# Mutating a nanobody against a Prevotella DUF4878 protein

The target is a DUF4878 domain-containing protein from an unclassified Prevotella.

Target sequence: MFVMAACSGGNTPGGVAEKAVKCMKDKDYKGYVDLVDITETGEHSEAEMRSELTMLLSEKASKDIEKDGEIESYKILSEEISEDGAHAVVKMQIAYSKGNTDTEEIKLVKTDAGDWMLDMGK

Starting nanobody, numbered sequentially along the chain: QVQLQESGGGLVQAGGSLRLSCAGSGRTSDIFRMAWFRQAPGKEREFVSSILWYFGKTVYRDSVKGRFTIARDNAANAVYLQMNSLKPEDTAVYYCAAKLLPFLREYWGQGTQVTVSS

Backbone model:
Amino acid sequence: MFVMAACSGGNTPGGVAEKAVKCMKDKDYKGYVDLVDITETGEHSEAEMRSELTMLLSEKASKDIEKDGEIESYKILSEEISEDGAHAVVKMQIAYSKGNTDTEEIKLVKTDAGDWMLDMGK
Amino acid sequence: QVQLQESGGGLVQAGGSLRLSCAGSGRTSDIFRMAWFRQAPGKEREFVSSILWYFGKTVYRDSVKGRFTIARDNAANAVYLQMNSLKPEDTAVYYCAAKLLPFLREYWGQGTQVTVSS
């Protein structure tokens, strides 16, 4: 029954950045947070941090929707990978239903496992 | 978007203390992380310390652990960096940075000079 599905785009800075914006457009905040490189400490589990960030994003998005409307469309403007091959910047153009258009710079980092993820920073 | 303004830099003798402040204006409710970076002449900008807004988690560069403390001032939407036991090696321009939700876009202040004389 199942045909082996290829992960289209998958593990590239542009692909992850697009998936992140799509998650926000689809109000899939848990899916967005799954793309974020979160470092765990001994007192905070990764699951707790992801759960809290998911709630914060939902609250933020509700305010953004009231102000700007929903994300209507988006496209990649550029993708640059650093000389060390472990950092990237993807510029995205995002248009909102109330007419505003923003340019976002989305920074990504390649984990030790080889996955590109959103760069939360230290 | 957010605008960041540093203050508190200056000239101090080795062994002394300074307190840097970074005040945010604009979309300050969107701040996810605040950080301090520094850049000495002829060197690359380097991480000093950060604080995750919601979790309170702090991170320090090894060379400043025990001497520098980052803390959030919730009432002022600001962060400060208490720098004790300063060394000439701490001489640099110190920059405040913030990452904002949802896309973790980074914003930078203009920097404040810290000079530690022997």

Nothing here is measured in the lab: the structures and the binding effects are all computed.

## The leucines of CDR2 and CDR3

The first mutant is L104Q in CDR3, where the leucine only grazes target Y32, D119 and M120. It is predicted to associate less readily than the starting design, which stays on as the incumbent, or best design so far. The glutamine hydrogen-bonds to the backbone of target K107 and D119 and rests against I106, K107 and M120. Next door, however, binder F103 loses target V21, Y32 and I106, so the polar gains probably cost more valuable hydrophobic packing.

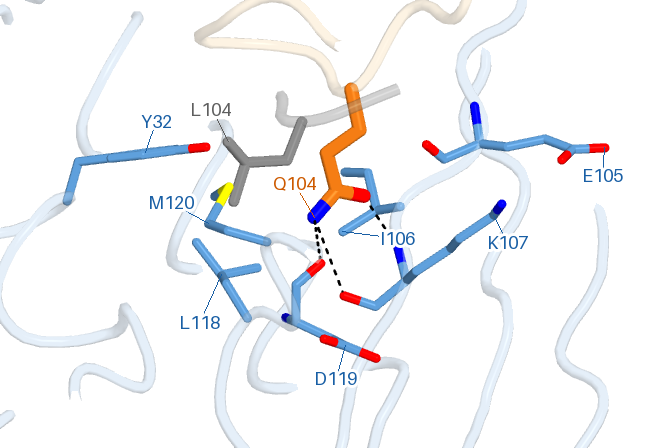
L104Q near target K107, D119 and M120, with the old side chain in gray, the new one in orange and target residues in blue. Each close-up shows one of several predicted models, with close polar atoms joined by dashes; the description keeps to bonds found in a majority of the models.

L52V shortens a CDR2 leucine that just brushes target M49. Introduced into the incumbent, it produces no net change in predicted binding and is not kept. The valine has no lasting target contact, while binder R33 gains a hydrogen bond to the backbone of target K122. The leucine apparently has little to lose.

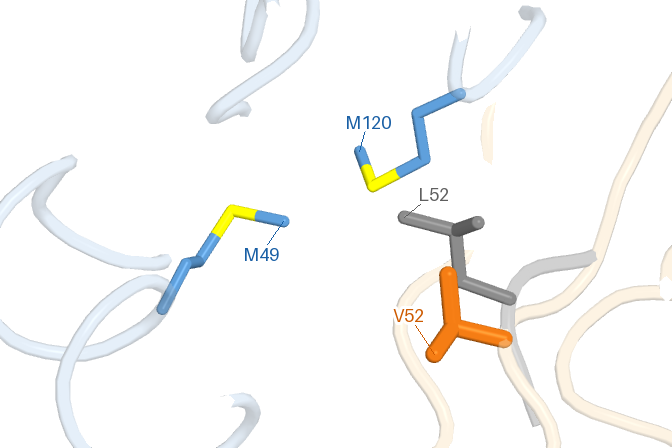
L52V with target M49 and M120.

L101Y puts an aromatic ring in CDR3, where the leucine sits against target L57 and K60. Computationally, this mutant binds unfavorably compared with the incumbent. The tyrosine keeps both partners and adds target L56, but the nanobody shifts. Binder F55 leaves target M49, binder F103 leaves target M24, and the salt bridge from binder E106 to target K107 breaks. The ring may be too bulky to fit without disturbing the rest.

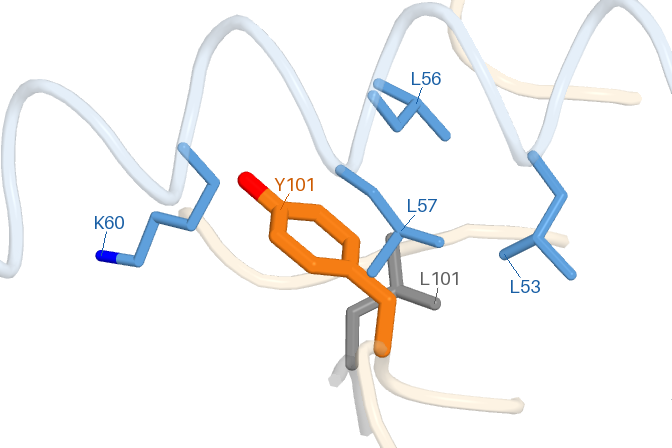
L101Y with target L53, L56, L57 and K60.

## CDR1 and the tip of CDR2

D30G removes a CDR1 side chain that lies against target K60 and forms a salt bridge with it. The mutant's modelled binding underperforms the incumbent's. Glycine hardly reaches the lysine and no other contact changes, which suggests the cost is local, perhaps with some added loop flexibility.

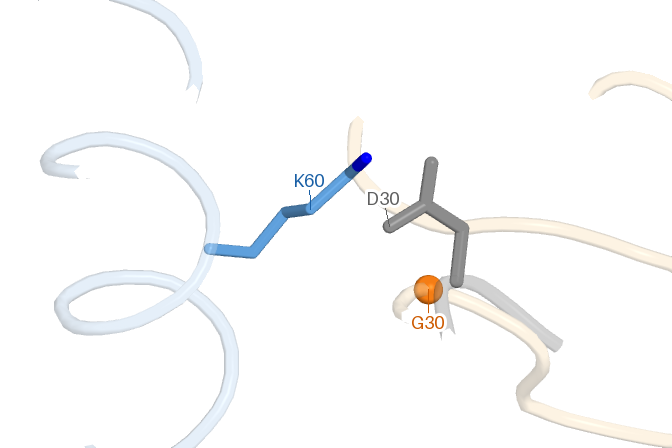
D30G with target K60.

Consider R33T, at a CDR1 arginine in only faint contact with target M120, G121 and K122. Relative to the incumbent, predicted affinity is lowered. The threonine finds no stable partner and the nanobody moves. Binder F32 gains target M49, E52 and L56, but binder F47 and S50 both let go of target K122. The arginine may help position the target's C-terminal tail, despite touching it so lightly.

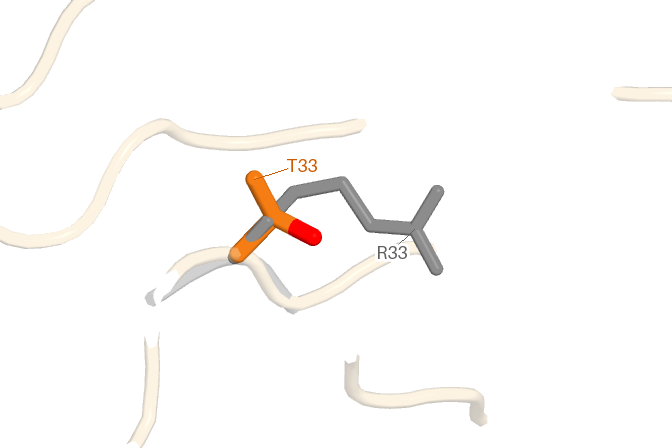
R33T, with the old binder laid onto the new pose.

F55L replaces a CDR2 ring that leans on target M49 and E52. This mutant is expected to associate less readily than the incumbent. The leucine keeps only E52, the pose shifts, and binder R105 loses its hydrogen bond to the backbone of target T103. Leucine is still hydrophobic, so the ring's size and shape are likely what matter on this helix.

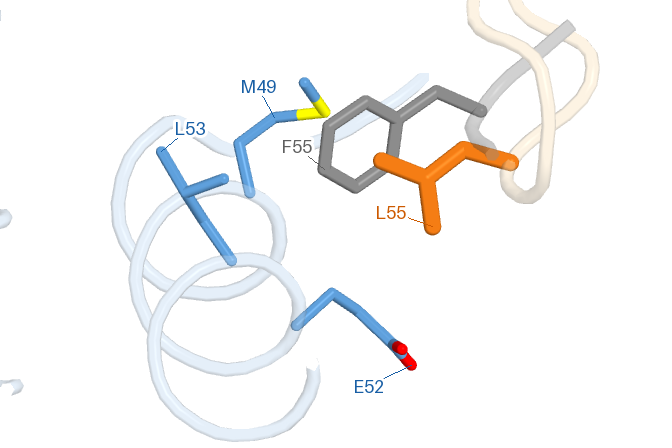
F55L with target M49, E52 and L53.

D30W returns to the aspartate paired with target K60. Placed in the incumbent, it leaves computed binding about the same, and the aspartate stays. The tryptophan gives up the salt bridge but lies against target K60 and D64, while binder S29 and Y54 gain hydrogen bonds to that lysine. Taken with D30G, this suggests that K60 needs engaging, and that packing plus hydrogen bonds can stand in for a charge pair.

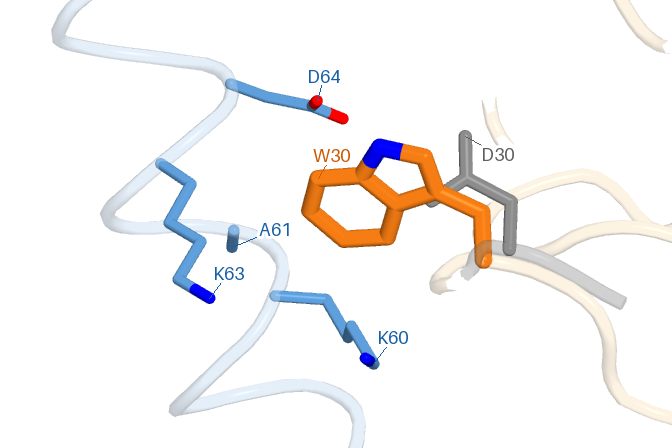
D30W with target K60, A61, K63 and D64.

## The hydrophobic pocket and its surroundings

The next mutant combines K57H in CDR2 with F103W in CDR3. The lysine touches target T41, and the phenylalanine occupies a largely hydrophobic pocket made by target V21, M24, Y32, I94, E104 and I106. In the calculation, the pair binds favorably compared with the incumbent, and both mutations are carried forward.

The tryptophan keeps all those pocket contacts and also reaches target I71. The histidine settles against target E40, T41 and G42 and hydrogen-bonds to the E40 backbone, while binder R105 loses its bond to target T103. A better-filled pocket is a plausible explanation, but so is the extra loop contact, and neither mutation is tested alone.

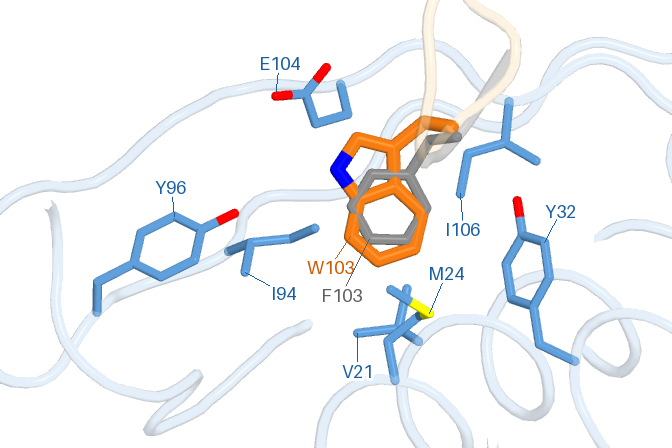
F103W among target V21, M24, Y32, I94, Y96, E104 and I106.

K99Y with E106W makes two charged CDR3 residues aromatic. The lysine rests on target M120, and the glutamate forms the salt bridge with target K107. Predicted binding falls short of the new incumbent's. The tyrosine contacts target D119, M120 and G121 and hydrogen-bonds to the D119 backbone, whereas the tryptophan merely skims G121 and K122. I suspect the lost salt bridge, though the two effects cannot be separated.

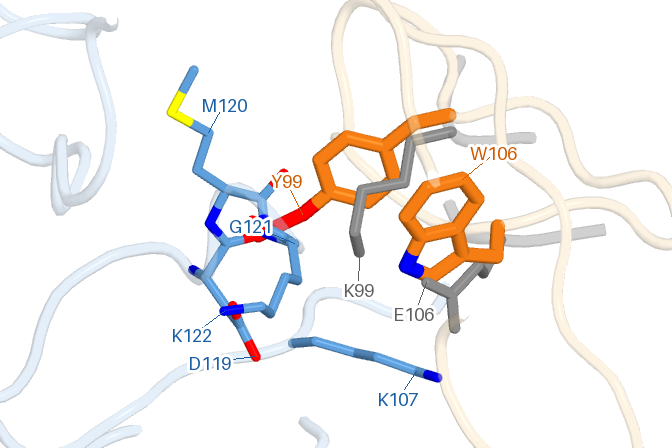
K99Y and E106W with target K107, D119, M120, G121 and K122.

Now take F32Y with K99P. Binder F32, in CDR1, touches target L53 and M120, and binder K99 shares that methionine. Computed affinity drops relative to the incumbent. The tyrosine keeps M120 but loses L53, and the proline makes no consistent contact. Either a hydroxyl on a greasy patch or a proline constraining CDR3 could be responsible.

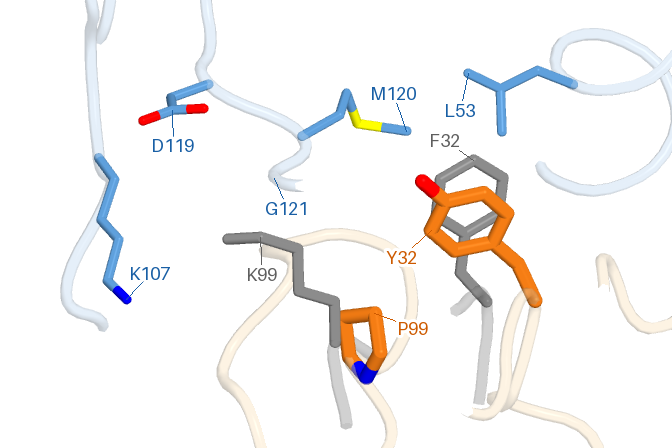
F32Y and K99P near target L53, D119 and M120.

Another mutant pairs F32Y with L101M. In the incumbent, the phenylalanine spans target L53 and M120, and the leucine meets target L56, L57 and K60. The model has this mutant associating less readily than the incumbent. Here the tyrosine keeps both partners, but the methionine holds only L57. Binder H57 also trades its packing against target E40 and T41 for a hydrogen bond to H44, and binder S50 loses target K122. Thinner helix coverage may explain the result, although F32Y is common to this mutant and the previous one and remains a suspect.

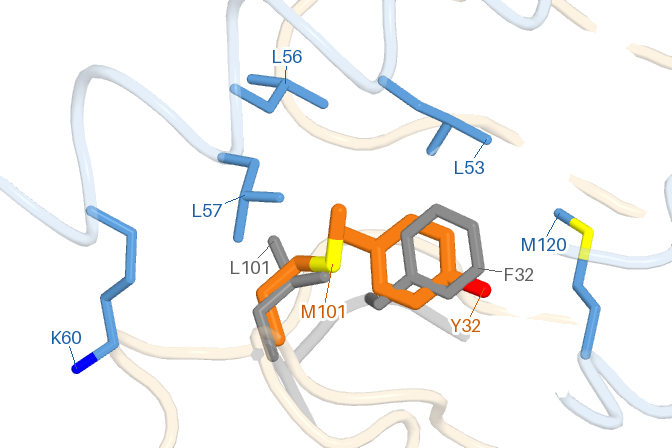
L101M and F32Y with target L53, L56, L57, K60 and M120.

Y54P with L104Y changes a CDR2 tyrosine lying on target L56 and the leucine loosely touching target Y32, L118, D119 and M120. Added to the incumbent, the pair produces a predicted loss in binding. The proline contacts target M49, E52 and L56, and the new tyrosine sits on M120. Meanwhile binder K99 loses that methionine, binder W103 loses target I71, and binder S50 loses its bond to target K122. The larger residue at 104 may crowd its neighbors, or the proline may reshape CDR2.

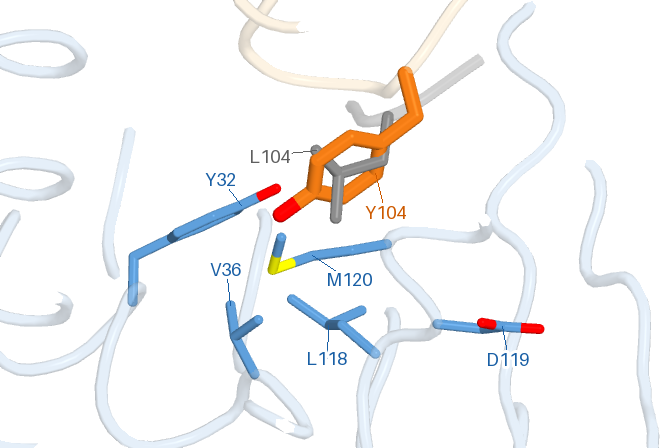
L104Y with target Y32, V36, L118, D119 and M120.

## The target's C-terminal loop

K99R is a conservative change to the lysine resting on target M120. Computationally, it compares favorably with the incumbent and is kept. The arginine contacts target M120 and G121 and hydrogen-bonds to the D119 backbone, and binder L104 now settles onto M120 too. Arginine's reach and hydrogen-bond donors seem to outweigh its closeness to the positive target K107. Tyrosine bonds to the same backbone in the earlier double mutant, but there the salt bridge from binder E106 is gone.

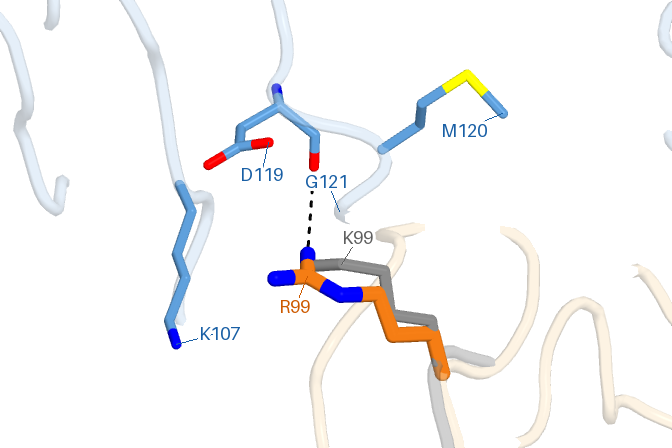
K99R with target K107, D119, M120 and G121.

L104Q comes up again, now with the leucine seated against target M120. Its predicted binding underperforms this incumbent's as well. The glutamine again bonds to the backbone of target K107 and D119, while binder W103 loses target Y32 and binder L101 loses target L57. In both backgrounds the residue at 103 sheds pocket contact, which suggests that glutamine tugs CDR3 out of its best fit.

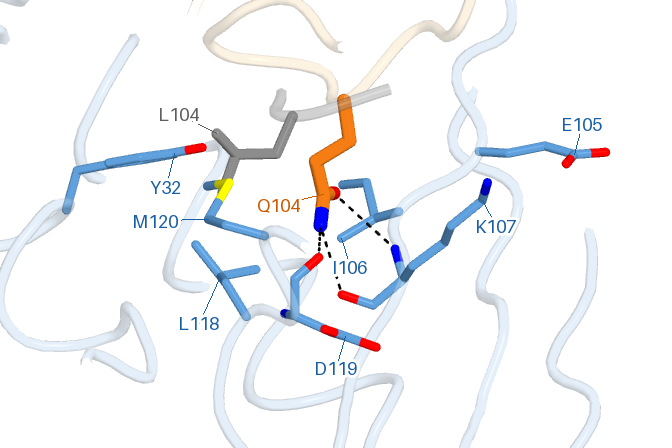
L104Q near target Y32, I106, K107, D119 and M120.

## The charged residues along the target helix

Consider R27E, which reverses the charge of a CDR1 arginine lying near the positive target K67. Modelled affinity is neither raised nor lowered appreciably, so the incumbent keeps its arginine. The glutamate finds no regular partner, although binder P102 gains contact with target K60. The repulsion is probably weak, and no salt bridge takes its place.

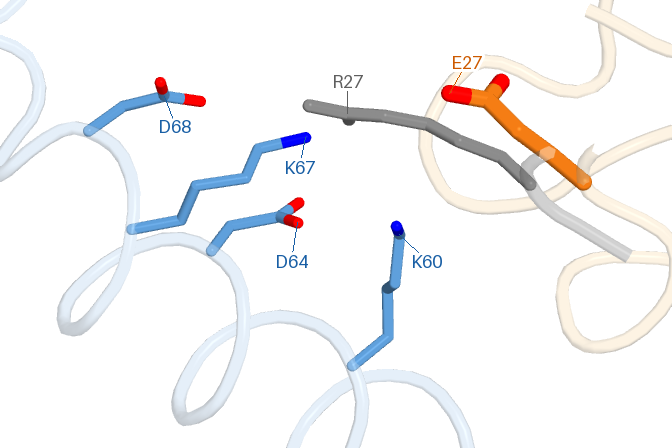
R27E with target K60, D64, K67 and D68.

Y54R replaces the CDR2 tyrosine that lies on target L56. This mutant is predicted to associate more readily than the incumbent and takes its place. The arginine keeps L56 and adds a salt bridge with target E59. Binder F32 also gains target L56 and binder H57 hydrogen-bonds to target E52, though binder F55 loses target M49. Arginine likely suits this spot because its aliphatic stem covers the leucine while its charged tip reaches the glutamate.

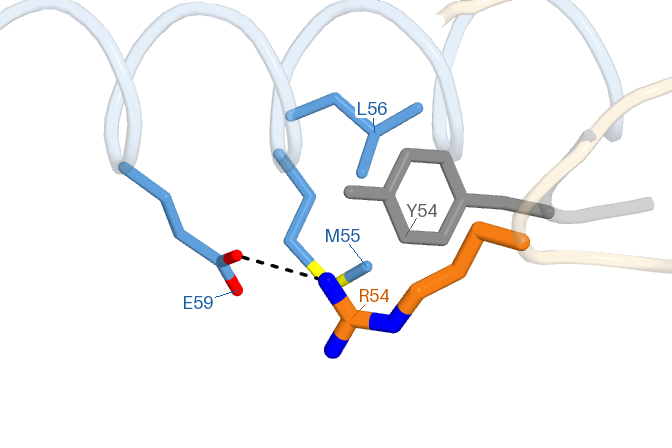
Y54R with target M55, L56 and E59.

## The whole interface

The best design overall carries Y54R, K57H, K99R and F103W. It is predicted to bind far better than the starting nanobody, and its interface is modelled with confidence.

Final sequence: QVQLQESGGGLVQAGGSLRLSCAGSGRTSDIFRMAWFRQAPGKEREFVSSILWRFGHTVYRDSVKGRFTIARDNAANAVYLQMNSLKPEDTAVYYCAARLLPWLREYWGQGTQVTVSS

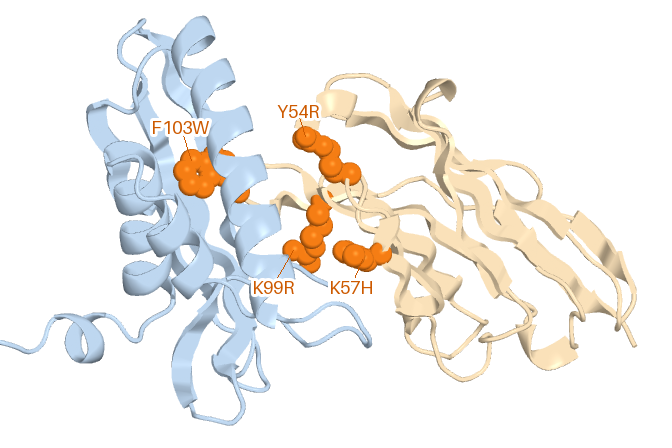
The whole final complex, with the target in pale blue, the binder in pale orange and the side chains that differ from the start as orange spheres.

The predictions favor a large aromatic at binder position 103, seated in the pocket around target V21, M24, Y32, I71, I94 and I106, with leucines nearby at binder 101 and 104. Tryptophan's advantage is seen only together with histidine at binder 57. At the target's C-terminal end, they favor arginine at binder 99 reaching the target D119 backbone, binder R33, F47 and S50 holding the tail, and binder E106 paired with target K107. Along the helix, they favor phenylalanines at binder 32 and 55, arginine at 54 facing target E59, and a side chain at binder 30 that engages target K60. Binder positions 27 and 52 look indifferent to the changes tried.

The predictions argue against glutamine at binder 104, tyrosine at 101, and the smaller residues tried at 30, 33 and 55. The prolines, F32Y, K99Y, L101M, L104Y and E106W are also doubtful, though they appear only in pairs. Above all, avoid new contacts that come at the cost of packing in the pocket or the hold on the target's tail.